Target, protein adenylyltransferase: MSRDIAQVVREKREEILRISASHGAHNGRVFGSVARGEAGPDSDVDFLVDMGPEHSPWFPGGLLMDLQDLLGCQVDILTEDALHWYIRDRVLEEAVPL

Starting nanobody (VHH), numbered sequentially along the chain: DVQLVESGGGLVQPGGSLRLSCAASGFTDLIIRQGWFRQAPGKEREFIGAINVADLTKYYAVSEKGRFTISRDNSKNTLYLQMNSLRPEDTAVYYCAALVFNPLYGKVTLYWGQGTLVTVSS

Here is the predicted structure of the unmutated complex.
Amino acid sequence: MSRDIAQVVREKREEILRISASHGAHNGRVFGSVARGEAGPDSDVDFLVDMGPEHSPWFPGGLLMDLQDLLGCQVDILTEDALHWYIRDRVLEEAVPL
Amino acid sequence: DVQLVESGGGLVQPGGSLRLSCAASGFTDLIIRQGWFRQAPGKEREFIGAINVADLTKYYAVSEKGRFTISRDNSKNTLYLQMNSLRPEDTAVYYCAALVFNPLYGKVTLYWGQGTLVTVSS
Repeated sequence: MSRDIAQVVREKREEILRISASHGAHNGRVFGSVARGEAGPDSDVDFLVDMGPEHSPWFPGGLLMDLQDLLGCQVDILTEDALHWYIRDRVLEEAVPL
Repeated sequence: DVQLVESGGGLVQPGGSLRLSCAASGFTDLIIRQGWFRQAPGKEREFIGAINVADLTKYYAVSEKGRFTISRDNSKNTLYLQMNSLRPEDTAVYYCAALVFNPLYGKVTLYWGQGTLVTVSS
């Protein structure tokens, strides 16, 4: 573990954005432990994205697959439309643009 | 968590048929979609098709030529891939995948099985 996952996400920012766009997602943001500066060696990376009108029925599976391959760790995807109303403000406040 | 176990792989002659199974366990009520992938030696993992768990609507990769059929038995939480008219180029490890929805956050997580080997050879 010679580098932390937050540093990897920053270094690969452009690749993350390009991969997201190729799956029809945009406005990529990070939330959760990475955004809070609390990520450990086993932490997931949580991405918040907006889904465009053109995407496959497997979406967000393809995006998850490509991001996990790129980052070498577990990735979760959240869309703003799917946010539970109770946590919505907290997630949006904590989310950091890529 | 969700666990996925593929089975049904093996050696089959060209022109033959195989049916692959993928048994899901754990938090299976949260699975929203499942898919089949394959990976031939030295190649990247290739999407075959997917099925929505709720309505069983199916989607196949554009390159798929109608030889493969996806189905799911929701009472058994088991995904199937029926493969017909098999060819040597279908030789690969076949993987089951699941998209699992976390209703507390609205997050989607991807889970993979360990794969089952299909060898098509005379």

All structures and effects on binding described here were computed, not measured in a laboratory.

## Variant 1: T109F

T109F put an aromatic ring in place of a small polar residue in the binder's CDR3. The parent, at this point the starting design, could not be placed reliably on the target, so Thr109 had no known contacts. The predicted consequence for complex formation was a loss. The variant's placement was also uncertain, leaving the cause unclear.

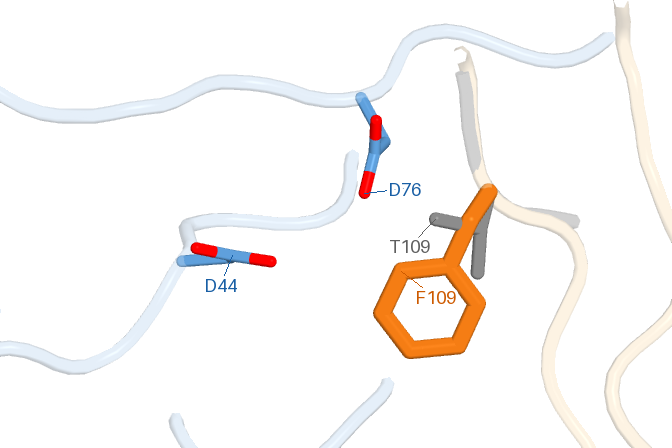
T109F near target Asp44 and Asp76, with the parent overlaid on the variant's pose (old side chain gray, new one orange, target residues blue). The close-ups each come from a single predicted structure, whose polar contacts are dashed; only those that persist from model to model count as bonds in the text.

## Variant 2: L110F

L110F exchanged a CDR3 leucine, whose partners were unknown, for a larger, flatter hydrophobic residue. The binder ended up with weaker predicted binding. No dependable pose emerged to show why.

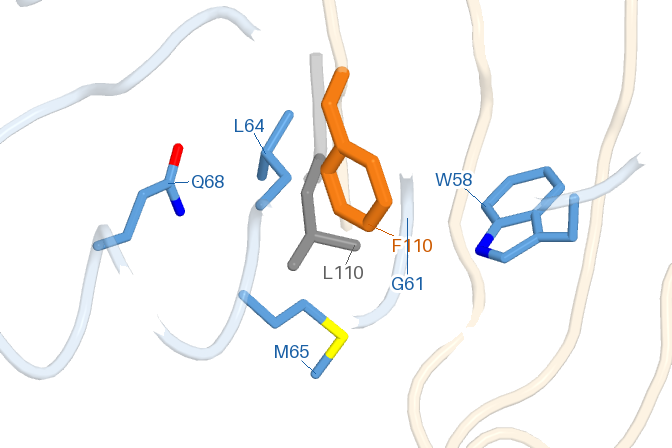
L110F with target Trp58, Gly61, Leu64, Met65 and Gln68.

## Variant 3: G35E

G35E added an acidic side chain at a CDR1 glycine with no established contacts. The mutant was expected to bind less avidly than the parent. Its pose was unresolved, though glutamate may be hard to accommodate where there was previously no side chain.

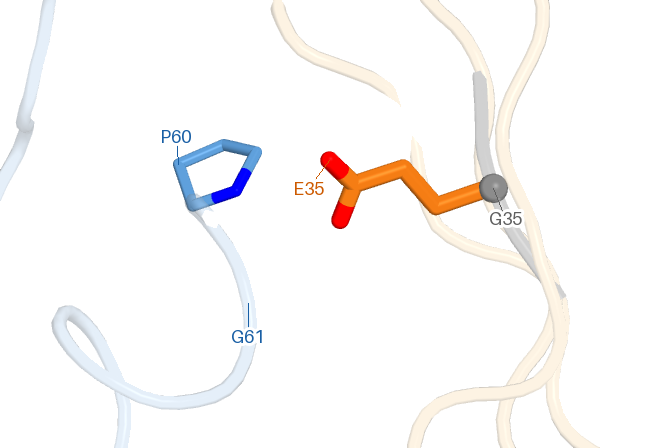
G35E near target Pro60 and Gly61, with the parent overlaid on the variant's pose.

## Variant 4: L104F

L104F made a CDR3 leucine of unknown role aromatic while keeping it hydrophobic. The swap made essentially no difference to predicted complex formation. The binding mode remained uncertain, and the swap was not kept.

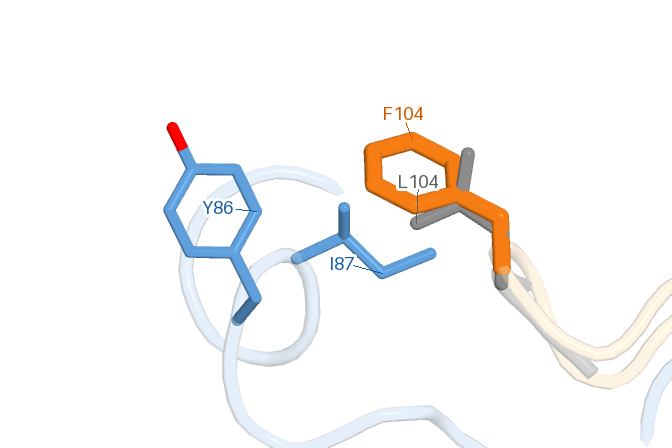
L104F with target Tyr86 and Ile87.

## Variant 5: L110K

L110K replaced the binder's hydrophobic Leu110 with a flexible, positively charged residue. Modelled binding came out worse. No contacts could be assigned, but the phenylalanine and lysine results together suggested that both the shape and the nonpolar character of leucine mattered.

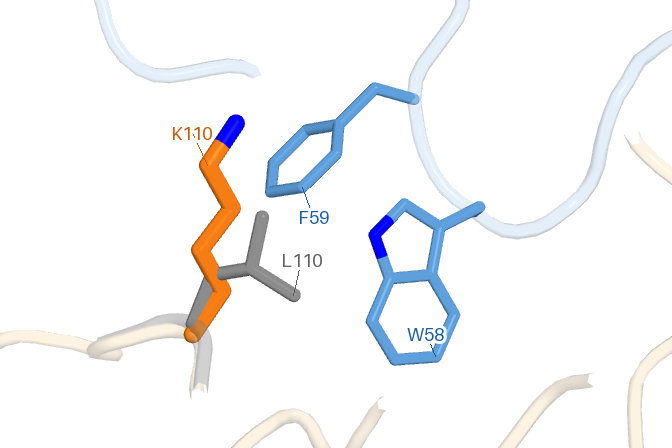
L110K near target Trp58 and Phe59, with the parent overlaid on the variant's pose.

## Variant 6: R33Y

R33Y traded a CDR1 arginine, its contacts undefined, for a neutral aromatic residue with a hydroxyl group. The mutant was predicted to hold the target less tightly than the parent. Its placement was too uncertain to supply a reason.

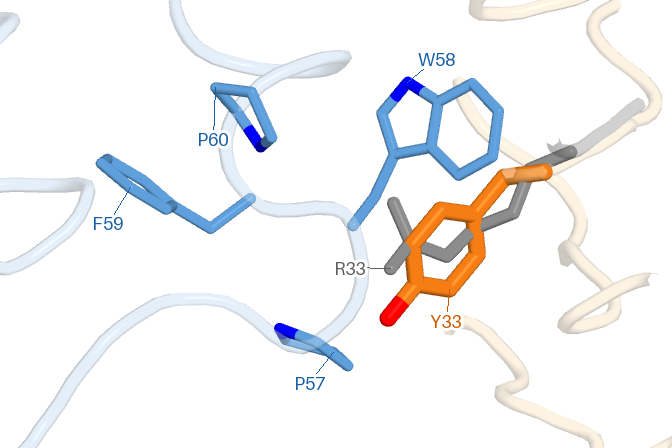
R33Y with target Pro57, Trp58, Phe59 and Pro60.

## Variant 7: Y59K/T109V

Y59K/T109V replaced a CDR2 ring with a charged chain and a CDR3 hydroxyl with a methyl group. Neither original residue had known partners. The computed effect on complex formation was a loss. The pose stayed unsettled, and neither swap could be singled out.

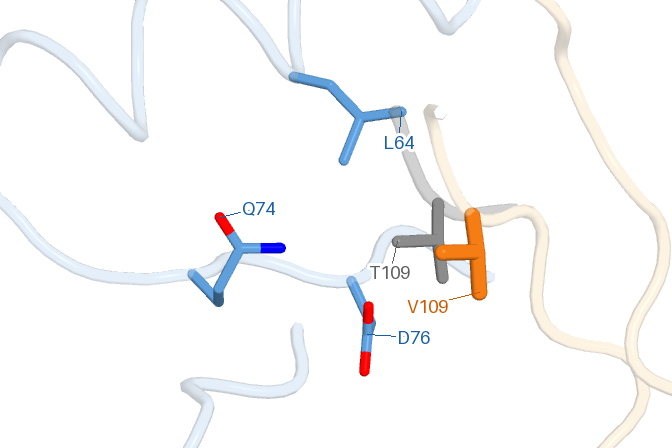
T109V with target Leu64, Gln74 and Asp76.

## Variant 8: Y59F

Y59F removed only the hydroxyl of the binder's Tyr59. Predicted binding ended up about as before, and tyrosine stayed. The hydroxyl seemed dispensable in this background, although there was no trustworthy pose to support that reading.

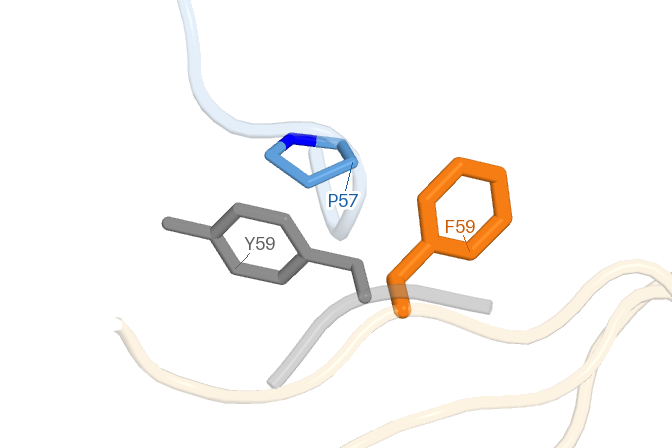
Y59F with target Pro57.

## Variant 9: Y59F/L104F

Y59F/L104F combined the phenylalanine swaps at binder positions 59 and 104. The double mutant was expected to bind about as avidly as the parent and was not kept. Pairing them produced no reliable binding mode either.

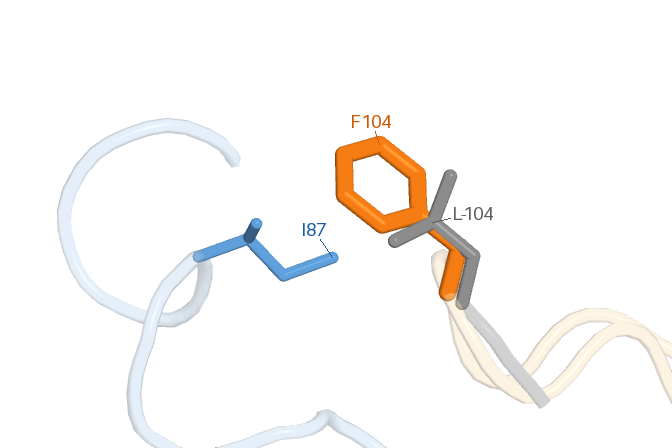
L104F in the double variant, with target Ile87.

## Variant 10: L99F

L99F enlarged a leucine near the start of CDR3 whose contacts were undetermined. For predicted complex formation, this meant a loss. The ring may have been too bulky, but the pose was too doubtful to tell.

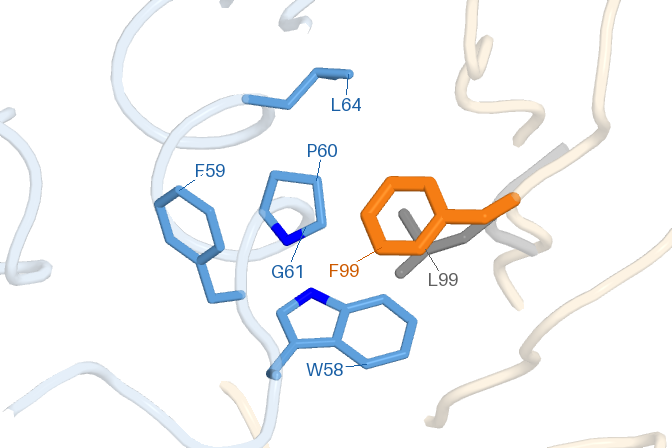
L99F with target Trp58, Phe59, Pro60, Gly61 and Leu64.

## Variant 11: A50T/G106M

A50T/G106M enlarged two small residues, in CDR2 and CDR3 respectively, neither with assigned contacts. The binder was modelled as binding about as well as before. It still lacked a settled position on the target, and both swaps were dropped.

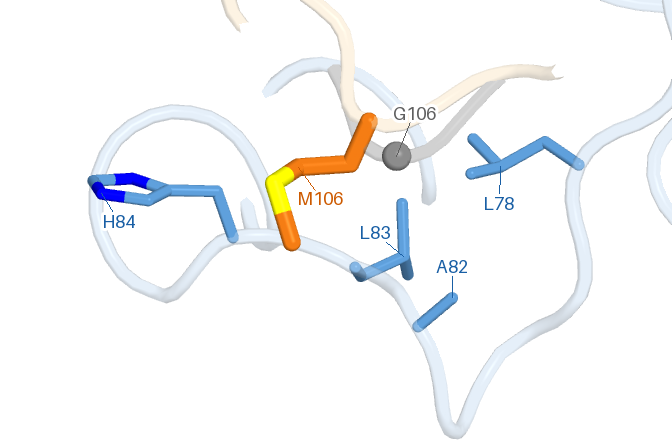
G106M with target Leu78, Ala82, Leu83 and His84.

## Variant 12: Y105F/L110H

Y105F/L110H removed a hydroxyl and introduced a polar ring at two CDR3 positions with unknown partners. The mutant was predicted to bind less avidly than the parent. Its contacts were unresolved. The loss resembled those of the earlier Leu110 swaps, though Y105F could have contributed.

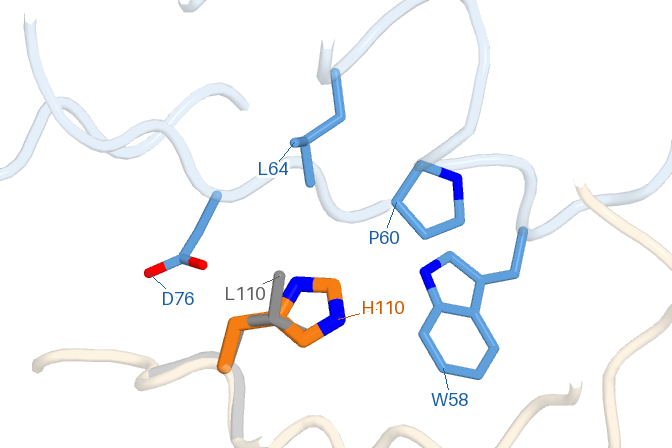
L110H near target Trp58, Pro60, Leu64 and Asp76, with the parent overlaid on the variant's pose.

## Variant 13: Y105T/T109R

Y105T/T109R shrank one CDR3 residue and gave another a long, positively charged side chain. Neither had defined contacts in the parent. The predicted consequence for complex formation was a large gain, and this variant became the parent.

The binder now took a well-defined pose. Its Arg109 formed salt bridges with target Asp44 and Asp76 and lay against Gln74, while its Thr105 only grazed target Leu78, Ala82, His84 and Ile87. Pairing arginine with two acidic residues plausibly anchored the loop, but removing the bulky tyrosine may also have helped, and neither swap was tested alone.

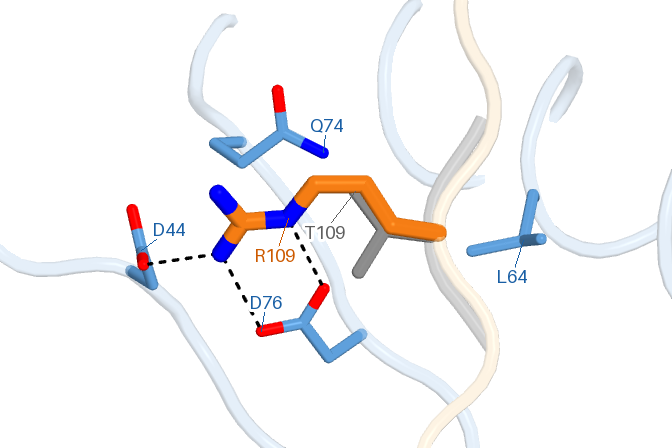
T109R with target Asp44, Leu64, Gln74 and Asp76.

## Variant 14: Y59R

Y59R replaced the CDR2 tyrosine that rested against target Pro57. The binder ended up with poorer predicted binding. Arg59 still reached Pro57, so the contacts alone did not explain the loss, though an aromatic face may suit a proline ring better than a flexible, charged chain does.

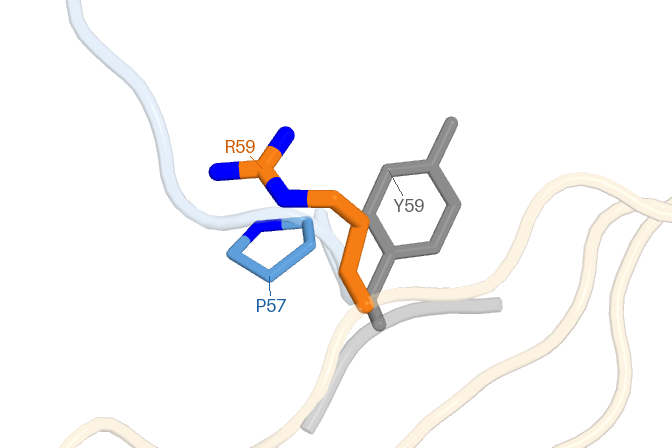
Y59R with target Pro57.

## Variant 15: R33W

R33W replaced the CDR1 arginine that hydrogen-bonded to the backbone of target Pro57 and Phe59 and leaned on Trp58. The mutant was expected to bind more avidly than the parent, and it was carried forward.

Trp33 gave up those hydrogen bonds and packed against target Pro57 and Trp58. Binder Tyr59 gained contacts with target Ser56 and Trp58, while binder Ala97 and Leu99 lost theirs with Trp58. The broad indole probably fitted this ring-rich loop well. Aromatic character alone might not suffice, since tyrosine had fared worse here, albeit in the starting background.

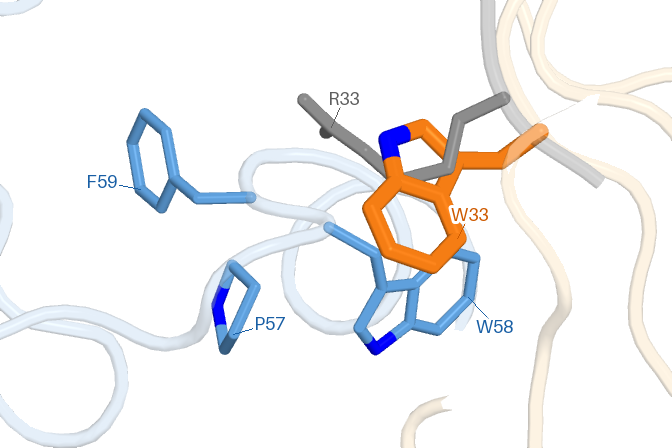
R33W with target Pro57, Trp58 and Phe59.

## Variant 16: L99Y/V108K

L99Y/V108K changed two aliphatic CDR3 residues. Leu99 had touched target Pro60 and Gly61, while Val108 had sat against Pro60 and shared a backbone-to-backbone hydrogen bond with target Ile77, in a strand. The computed effect on complex formation was a large loss.

The binder could no longer be placed reliably. Added bulk at 99, charge at 108 or both may have disrupted the close nonpolar fit around Pro60.

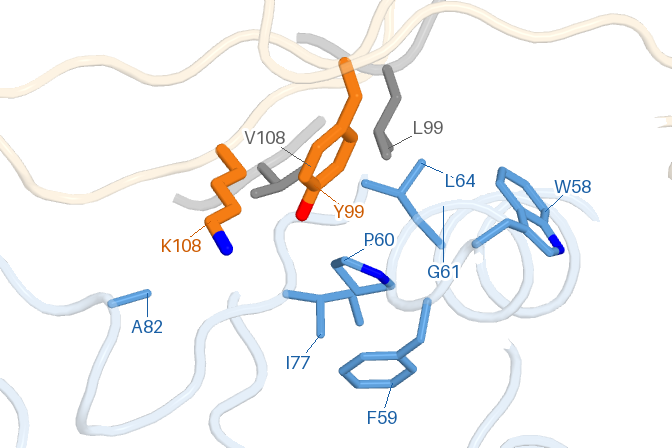
L99Y/V108K with target Trp58, Phe59, Pro60, Gly61, Leu64, Ile77 and Ala82.

## Variant 17: Y59N

Y59N put a short amide in place of the CDR2 ring that now spanned target Ser56, Pro57 and Trp58. Predicted binding ended up far worse, and the pose became uncertain. With phenylalanine tolerated earlier and arginine unfavorable, the aromatic ring was probably what this position needed.

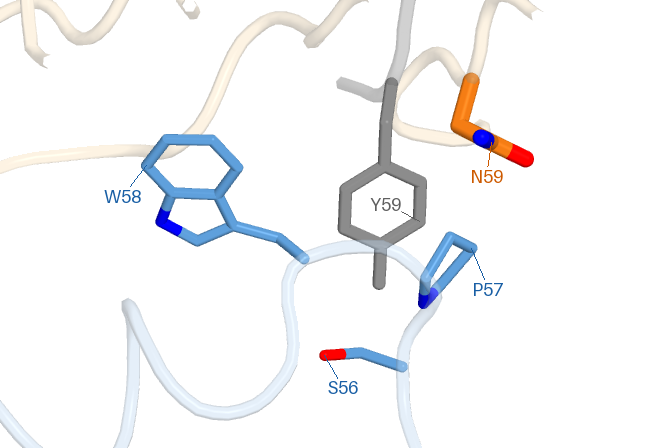
Y59N with target Ser56, Pro57 and Trp58.

## Variant 18: F101R

F101R introduced a positive charge at a CDR3 phenylalanine that made no consistent contact with the target. The mutant was predicted to bind far more avidly than the parent and took its place.

Arg101 had no regular partner on the target either, so contacts did not account for the gain. An effect on loop conformation or a longer-range attraction to acidic target residues was possible.

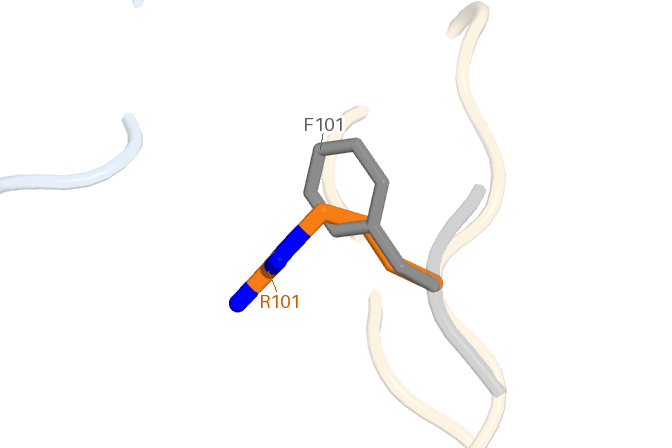
F101R, with no target residue near enough to be drawn.

## Variant 19: L110T

L110T put a smaller, polar residue in place of the CDR3 leucine that nestled against Leu64 and Met65 on a target helix. For predicted complex formation, the result was a large loss, and leucine stayed.

Thr110 kept the Leu64 contact and hydrogen-bonded to target Gln68, but it lost Met65, and binder Trp112 lost its own bond to Gln68. New packing by binder Thr105, Val108 and Arg109, on target Ile87, Leu64 and Asp76 respectively, did not compensate. As every replacement of Leu110 came with a loss, leucine's size and nonpolar shape probably suited this helix face.

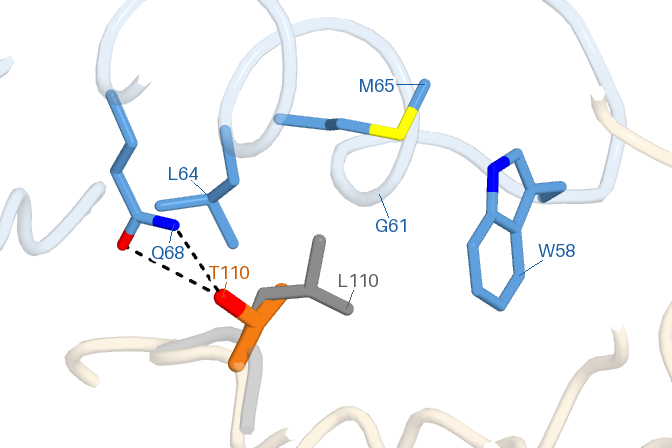
L110T with target Trp58, Gly61, Leu64, Met65 and Gln68.

## The final design and the target's preferences

The best design was variant 18, carrying R33W/F101R/Y105T/T109R. It had a confidently modelled interface and far better predicted binding than the start.

Final sequence: DVQLVESGGGLVQPGGSLRLSCAASGFTDLIIWQGWFRQAPGKEREFIGAINVADLTKYYAVSEKGRFTISRDNSKNTLYLQMNSLRPEDTAVYYCAALVRNPLTGKVRLYWGQGTLVTVSS

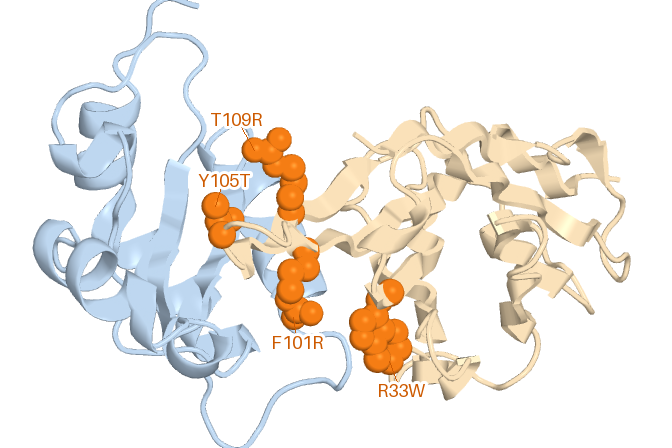
The final complex, with the target pale blue, the binder pale orange and the side chains changed by R33W/F101R/Y105T/T109R as orange spheres.

The predictions favored aromatic side chains against the target loop from Ser56 to Trp58, with tryptophan at binder position 33 and a ring at 59. Binder Phe37, Phe47, Ala50 and Leu99 also surrounded target Trp58. Along the helical stretch from Pro60 to Gln68, they favored the binder's aliphatic Leu99, Val108 and Leu110, with Val108 also bonding through its backbone to target Ile77. Framework Phe37, Arg45 and Trp112 covered target Met65, and Trp112 hydrogen-bonded to Gln68.

At the target's acidic patch, the favored design offered positive charge: binder Arg109 paired with Asp44 and Asp76, and the unvaried Lys107 with Asp46 and Asp76. Arginine at 101 was favored without a steady contact, while the separate value of Thr105 remained unknown. The predictions argued against replacing Leu110, losing the ring at 59, putting an aromatic residue at 99 or 109, or adding glutamate at 35.